Q: Which surface of the target does the binder cover?

A: It covers an exposed strand edge and a neighbouring helix on an acylphosphatase from Candidatus Altiarchaeales archaeon HGW-Altiarchaeales-1. Every structure and binding outcome here comes from computation, with nothing measured.

Q: The binder is a nanobody, and both chains are numbered sequentially.

Target: MYKIKIKGIVQGVGFRPFIYRECVKRNLNGYVKNTGEGVEVVIDDDIENFTEILKGEIPPLARIESYEIFDLNETDKFNGFKILESSEGKGISFVPADAL

Starting binder, our first baseline: QVQLVESGGGPVEAGGSLRLSCAASGRTDSIKQMAWFRQAPGKEREFLSVLYFSSGSTSIADSVKGRFTMSRDPAKITVYLQMNGLKPEDTAVYYCAANDKTIRSSRPRASFYDDWGQGTQVTVSS

Co-folded model of the target and the binder:
């Protein structure tokens, strides 16, 4: 499981819908949400496939300046990929497997 | 585009030292970090070190900590890898890589980098 914190011009520019569509297309499970510092993405596997999204063609008004990848020692799985509200999850690192 | 050229490789005896250089040219104002990787025959590229240009900070892989040091030229986009206490298992092609975003990770990966040099051979004889 991985948490990716993305900074730059990534709010109000179609960035979350873009991440959603690319993750669904690639069968990546997890969530994306706005934070006070940018965008947070959590995925349960395949960090290499996710980082290809960030190398690709992002929304024209978006700009990625930096991101940080946190390796979470969790084995829980998400049920699909979701866009969360900013207050949702309260900085939660994962959804437990029996809650999927 | 960014072009990267490594130099300073070659044969060296075990216990010896080498200093690798990587000179960047082209659109170097876009570079946010540069890294050193190596690839031994039949193995995957192994992360060695990264330098973040905004902070000047470096990170180095545990496998070479205490022996290898990464630095930069203060005046230009050139990075160095100082390699001390060389061992036969350090024999590899050494690559320089660059990226236009700051990417931090506890497990840096070759897939983070868009721009790569041709590599320079380091051969450590016993």
């Amino acid at each position: 499981m991985y948490k990716i914190k993305i900074k730059g011009i990534v709010q109000g520019v179609g960035f979350r819908p873009f991440i959603y569509r690319e993750c669904v297309k690639r069968n990546l499970n997890g969530y994306v949400k706005n934070t006070g510092e940018g965008v947070e993405v959590v995925i349960d596997d395949d960090i290499e496939n996710f980082t290809e999204i960030l190398k690709g063609e992002i929304p024209p008004l978006a700009r990625i300046e930096s991101y940080e990848i946190f390796d979470l020692n969790e084995t829980d799985k998400f049920n699909g990929f979701k866009i969360l509200e900013s207050s949702e999850g309260k900085g939660i690192s994962f959804v437990p497997a029996d809650a999927l | 585009q960014v072009q990267l050229v490594e130099s300073g490789g070659g044969p060296v005896e075990a216990g010896g030292s080498l200093r690798l250089s990587c000179a960047a040219s082209g659109r170097t104002d876009s570079i946010k970090q540069m890294a050193w990787f190596r690839q031994a025959p039949g193995k995957e590229r192994e992360f060695l070190s990264v330098l973040y240009f905004s902070s000047g900070s470096t990170s180095i892989a545990d496998s070479v900590k205490g022996r290898f040091t990464m630095s930069r030229d203060p005046a230009k986009i050139t990075v160095y890898l100082q390699m001390n206490g060389l061992k036969p298992e350090d024999t590899a092609v050494y690559y320089c890589a660059a990226n236009d975003k700051t990417i931090r990770s506890s497990r840096p990966r070759a897939s983070f980098y868009d721009d790569w040099g041709q590599g320079t051979q380091v051969t450590v004889s016993s």

How do they meet?

A: Through the binder's CDR3 loop. Its Thr102 and Arg104 pair backbone to backbone with target Glu65, Tyr67 and Ile69, as strands do in a sheet. Binder Arg107, Arg109 and Asp114 form salt bridges with target Asp71, Glu48 and Lys55, respectively.

Q: Which way does affinity move with the binder replacements Thr102Lys and Arg109Ser?

A: Sharply downward, by prediction. Thr102 lies against target Ser66 in the paired strand, and Arg109 bridges to target Glu48. Serine gives up that charge, but the candidate has no reliable pose, so neither replacement can be singled out.

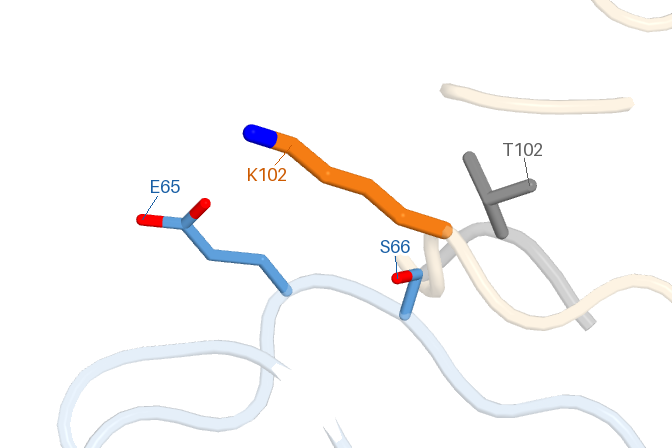
Thr102Lys is overlaid on the baseline pose near Glu65 and Ser66, with the old side chain gray, the new orange and target residues blue. Throughout, dashed lines are the polar contacts of just the one model drawn; the text goes by what most predictions agree on, which may be fewer bonds.

Q: What's the verdict on Arg107Gly with Phe112Tyr?

A: Unfavorable: much weaker predicted binding. Glycine loses the salt bridge to target Asp71 and only grazes target Asn73. Phe112 rests on target Ile69, whereas tyrosine hydrogen-bonds to Asp71 in a different pose. That new bond apparently cannot make up for the losses.

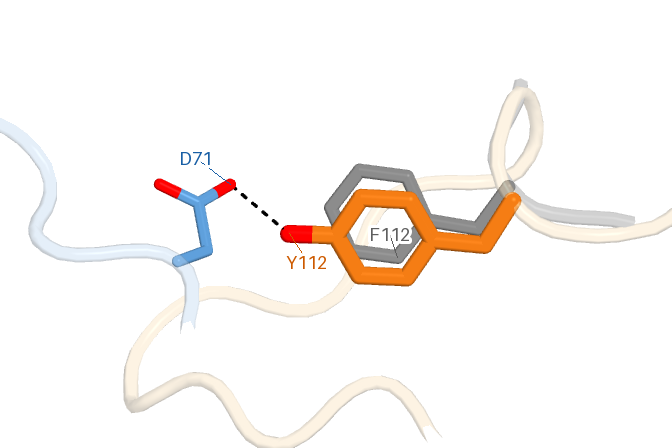
Phe112Tyr is shown near target Asp71, with the baseline overlaid on the candidate's pose.

Q: Tighter or looser after Lys101Ser and Ile103Phe?

A: Far looser in the prediction, with no dependable pose. In the baseline, Lys101 lies against target Ile64 and Ile103 against target Tyr67. Serine offers little packing surface and phenylalanine may be too bulky, though either could be responsible.

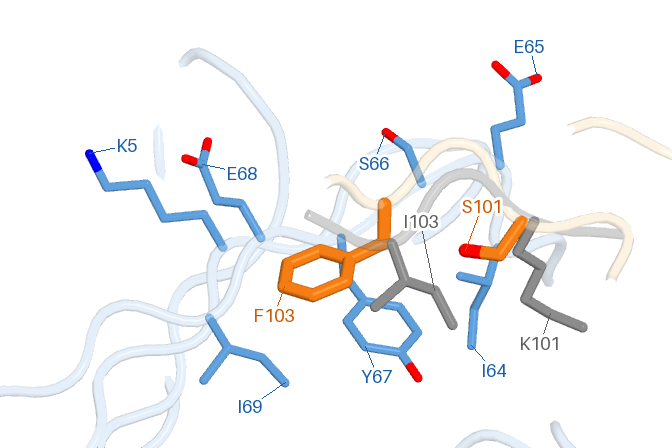
Ile103Phe and Lys101Ser are overlaid on the baseline pose beside target Ile64 through Ile69.

Q: What is expected of Lys101Val with Ser106Lys?

A: Likely improved binding, and this candidate becomes the baseline. Position 101 moves its contact from target Ile64 to Tyr67, where valine, compact and well suited to strands, plausibly fits the aromatic ring. Ser106 only brushes target Ile69 and Asp71, and lysine finds no lasting partner. The contacts point toward valine, but its effect is not isolated.

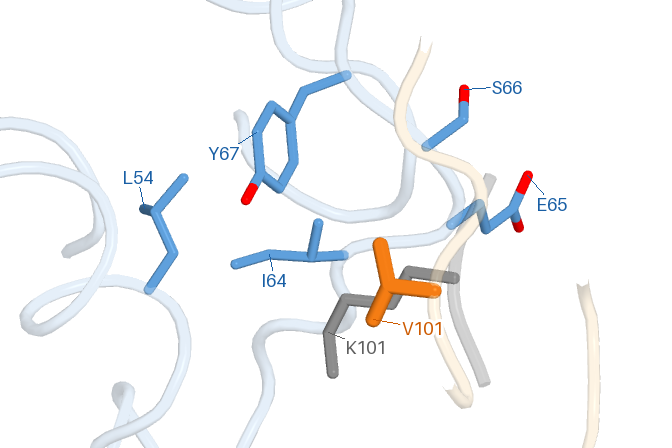
Lys101Val is shown with target Leu54, Ile64, Ser66 and Tyr67.

Q: Where does affinity go with Arg109Gly and Ser111Gly?

A: Steeply down, as computed. Arg109 touches target Ile47 and bridges to Glu48, while Ser111 hydrogen-bonds to target Glu48 and, through backbone, Lys55. Glycines remove both side chains and may leave the loop too flexible. No convincing pose emerges.

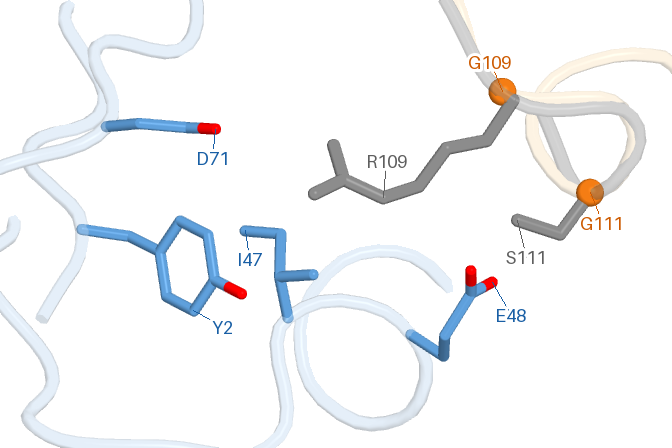
Arg109Gly and Ser111Gly are overlaid on the baseline pose near target Tyr2, Ile47 and Glu48.

Q: And the verdict on Thr102Arg alone?

A: Strongly unfavorable for predicted binding, with no trustworthy pose. Threonine pairs with the backbone of target Glu65 and Tyr67 and leans on Ser66. Arginine keeps the same backbone groups, so the side chain matters. A long, charged one seems unsuitable despite the nearby glutamate, consistent with the earlier lysine candidate.

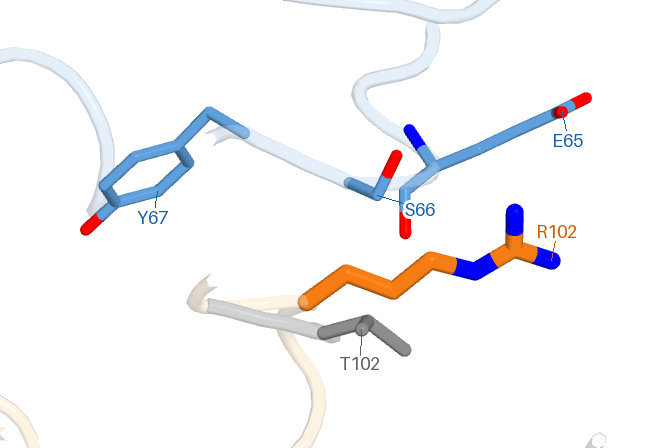
Thr102Arg is overlaid on the baseline pose beside target Glu65, Ser66 and Tyr67.

Q: Do Ser105Asn and Phe112Leu tighten or loosen binding?

A: They are predicted to loosen it greatly. Ser105 hardly reaches target Ile69, while asparagine rests on it and hydrogen-bonds to its backbone. Leu112 keeps phenylalanine's contact with Ile69 and adds target Thr51. These contacts don't explain the drop, although leucine may fill the space less well than a ring.

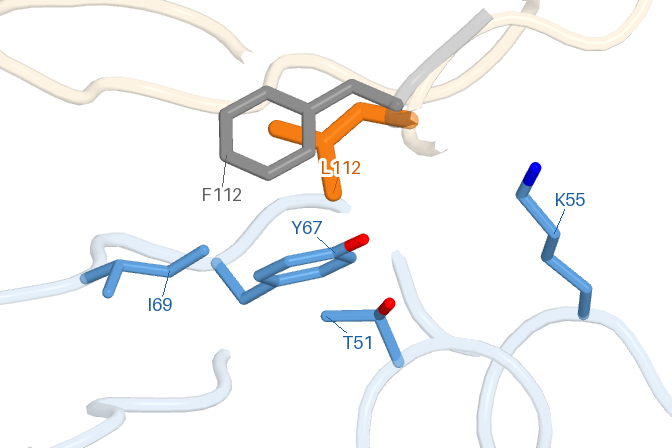
Phe112Leu is shown among target Thr51, Lys55, Tyr67 and Ile69.

Q: How should Arg104Pro with Arg109Glu compare with the baseline?

A: Binding is likely badly impaired, and the pose is unresolved. Arg104 pairs with the backbone of target Tyr67 and Ile69, but proline has no amide hydrogen to donate. Glu109 would face target Glu48 with a like charge where arginine makes a salt bridge. Either could be enough.

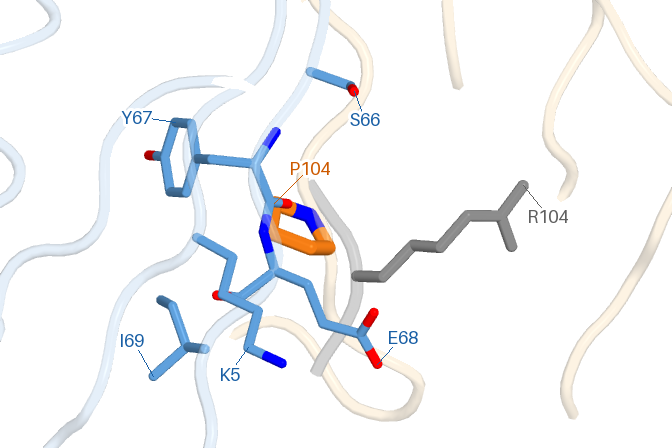
Arg104Pro is overlaid on the baseline pose beside target Tyr67, Glu68 and Ile69.

Q: Which direction does affinity take with Arg104Tyr and Arg109Met?

A: Downward, in the model, and the pose changes. Tyr104 hydrogen-bonds to target Glu68 and touches Phe70 and Pro96, while its backbone partners slide from target Tyr67 and Ile69 to Ile69 and Asp71. Met109 gives up target Ile47 and Glu48, just skimming Tyr2. The shifted pairing seems a poor trade for the original arrangement and its salt bridge.

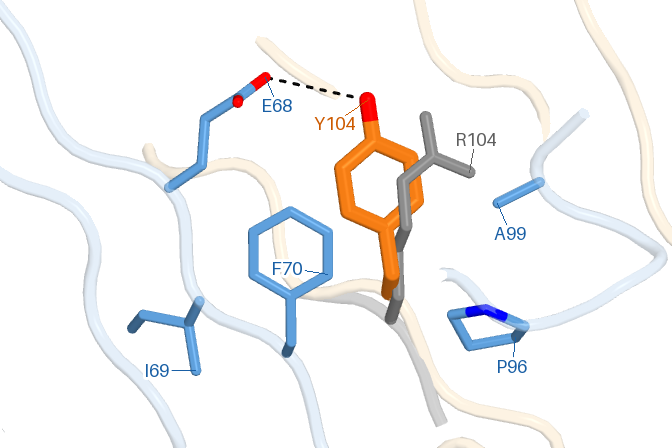
Arg104Tyr is shown near target Glu68, Ile69, Phe70 and Pro96, with the baseline overlaid on the candidate's pose.

Q: What's the verdict on Asp100Gly?

A: Favorable: stronger predicted binding, so glycine joins the baseline. Neither residue touches the target steadily, so contacts offer no explanation. Glycine may ease the loop into its pairing shape, or losing a negative charge may help near this acidic surface.

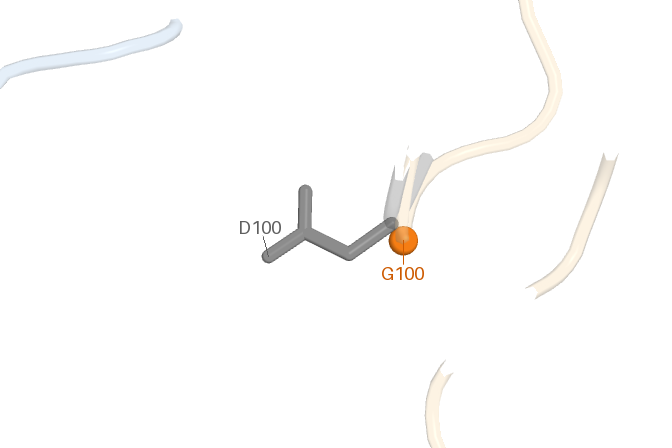
Asp100Gly is shown with no target residue close enough to draw.

Q: Tighter or looser with Gln33Ile and Thr102Ile?

A: Tighter, by prediction, and both carry forward. Position 33, in CDR1, has no steady target contact before or after. Ile102 keeps threonine's pairing with target Glu65 and Tyr67 and its contact with Ser66, while binder Arg109 and Ser111 gain packing against target Glu48. Isoleucine retains threonine's branching next to the backbone, which favors strands, but either replacement could supply the gain.

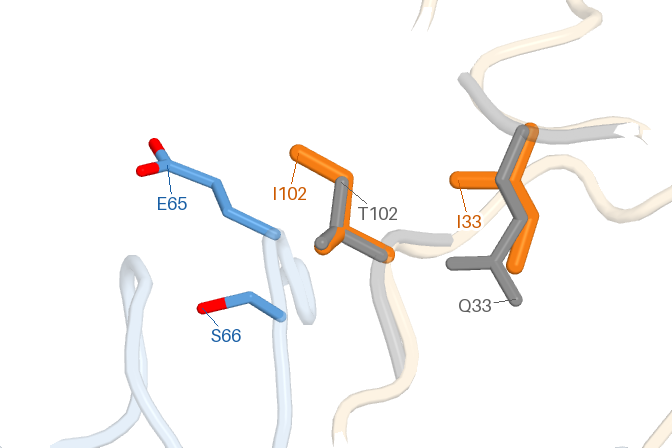
Thr102Ile and Gln33Ile are shown with target Glu65 and Ser66.

Q: What is the expected outcome of Ile102Leu with Arg109Lys?

A: Likely impaired binding. Leucine preserves the pairing and the contact with target Ser66. Lysine still lies against target Ile47 and Glu48, but loses arginine's salt bridge to Glu48 and hydrogen bond to target Tyr2. Positive charge alone may not replace arginine's broad bonding tip, though leucine could also contribute.

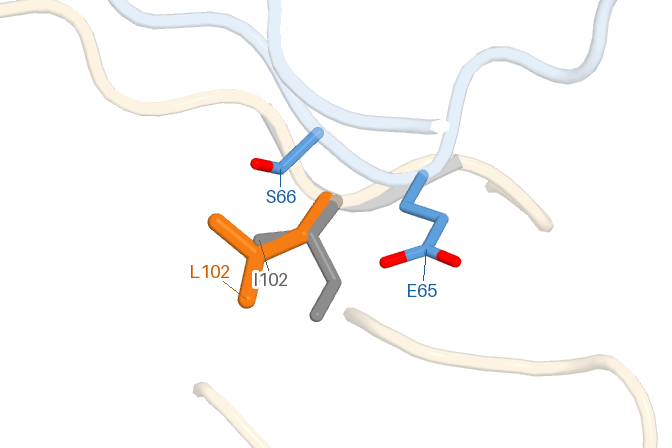
Ile102Leu is shown beside target Glu65 and Ser66.

Q: How does affinity move with Ser111Arg and Tyr113Asp?

A: Far downward, the prediction says, with no settled pose. Ser111 sits against target Glu48 with a backbone hydrogen bond to Lys55, which Tyr113 only brushes. The new charges look complementary to those partners, but arginine may crowd the helix, and losing tyrosine may disturb the loop.

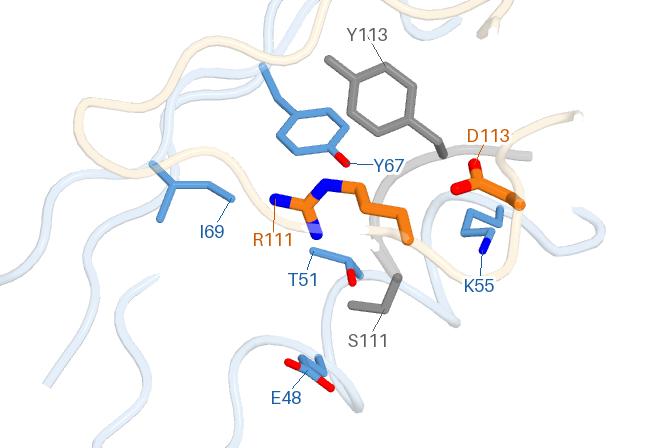
Ser111Arg and Tyr113Asp are overlaid on the baseline pose near target Glu48, Thr51 and Lys55.

Q: What's the verdict on Ser111Glu with Phe112Leu?

A: Unfavorable: much weaker modelled binding. Glu111 puts a negative charge beside target Glu48 and loses the bond to Lys55. Phe112 spans target Ile47, Thr51 and Ile69, whereas leucine keeps only Ile47. The pose shifts, with binder Ile102 gaining target Ile69 as a backbone partner and losing Glu65. Repulsion and poorer packing may both displace the loop.

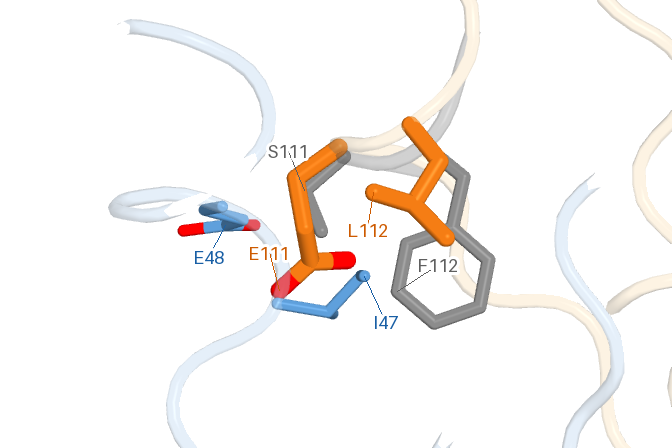
Phe112Leu and Ser111Glu are shown near target Ile47 and Glu48, with the baseline overlaid on the candidate's pose.

Q: Tighter or looser after Val101Leu?

A: Much looser, as predicted. Valine nestles against target Ser66 and Tyr67, while leucine touches Ile64 and Tyr67. Binder Ile102 loses its backbone bond to target Glu65, and binder Arg109 its salt bridge to Glu48. One extra carbon and a more distant branch point seem enough to unsettle the loop.

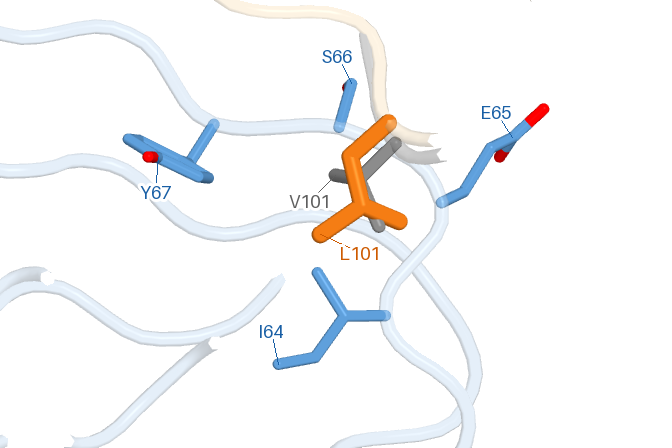
Val101Leu is shown beside target Ile64, Glu65, Ser66 and Tyr67.

Q: What should we expect from Ile102Leu with Ser111Leu?

A: Likely a large loss of binding. Leu102 keeps isoleucine's contacts, and Leu111 keeps serine's while adding target Glu52, so the contacts don't account for it. Leucine's weaker strand preference could matter at 102, as could an oily side chain between target glutamates at 111.

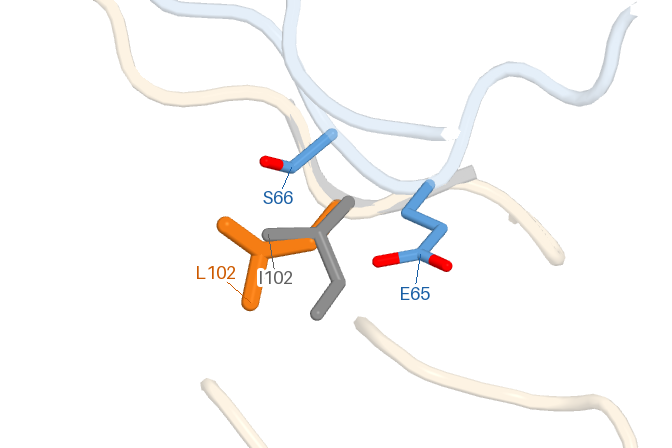
Ile102Leu is shown next to target Glu65 and Ser66.

Q: Which way does affinity go with Ile102Thr and Tyr113Lys?

A: Sharply down in the prediction, with no credible pose. Ile102 pairs with target Glu65 and Tyr67, but threonine does too in earlier baselines, so suspicion falls on Lys113. It could repel target Lys55, which tyrosine grazes, or deprive the loop of aromatic support. The pair leaves this unproven.

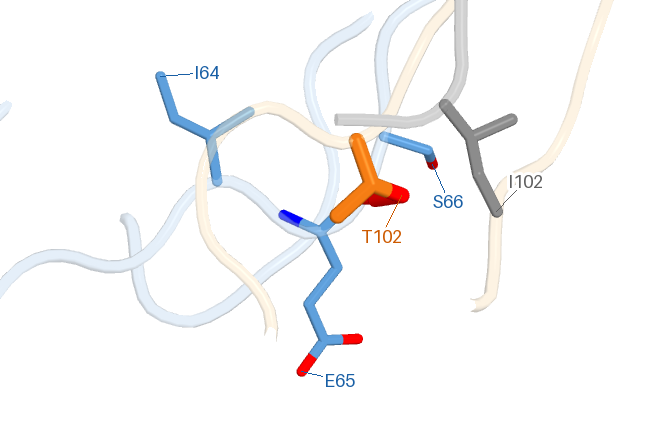
Ile102Thr is overlaid on the baseline pose near target Ile64, Glu65 and Ser66.

Q: Which design is best overall?

A: The one carrying Gln33Ile, Asp100Gly, Lys101Val, Thr102Ile and Ser106Lys. It has a confidently modelled interface and is predicted to bind far better than the start.

Final binder: QVQLVESGGGPVEAGGSLRLSCAASGRTDSIKIMAWFRQAPGKEREFLSVLYFSSGSTSIADSVKGRFTMSRDPAKITVYLQMNGLKPEDTAVYYCAANGVIIRSKRPRASFYDDWGQGTQVTVSS

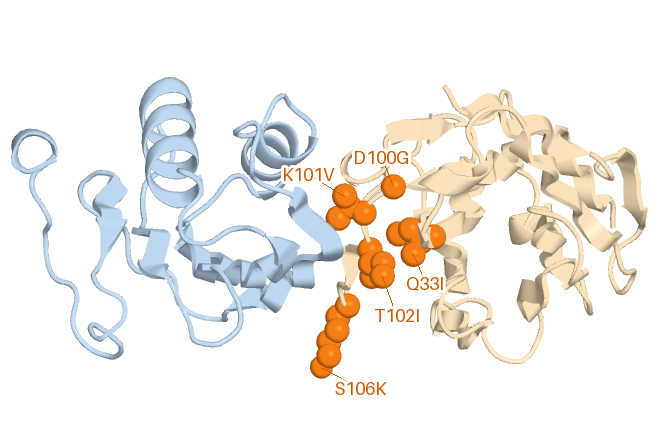
The final complex has the target in pale blue, the binder in pale orange and the replaced side chains as orange spheres.

Q: What does this target want from a binder?

A: The predictions favor a loop that pairs with the backbone of target Glu65, Tyr67 and Ile69 through binder positions 102 and 104. Side chains branched next to the backbone suit this stretch: valine at 101 and isoleucine at 102 and 103, lying against target Ser66 and Tyr67. Glycine just before them, at 100, is preferred to aspartate.

The favored design also keeps Arg104 against target Glu68, Arg107 bridging to Asp71, Arg109 bonding with Glu48 and Tyr2, and Asp114 bridging to Lys55, though that aspartate is never varied. Small Ser111 sits by the target helix, Phe112 covers target Ile47, Thr51 and Ile69, and Tyr113 stays despite its slight contact.

The clearest things to avoid are leucine at 101 and arginine at 102, each tested alone. Paired replacements also argue against leucine at 102, proline in the paired strand, negative charge facing target Glu48, larger residues at 111, and giving up the arginines or aromatic rings of this interface.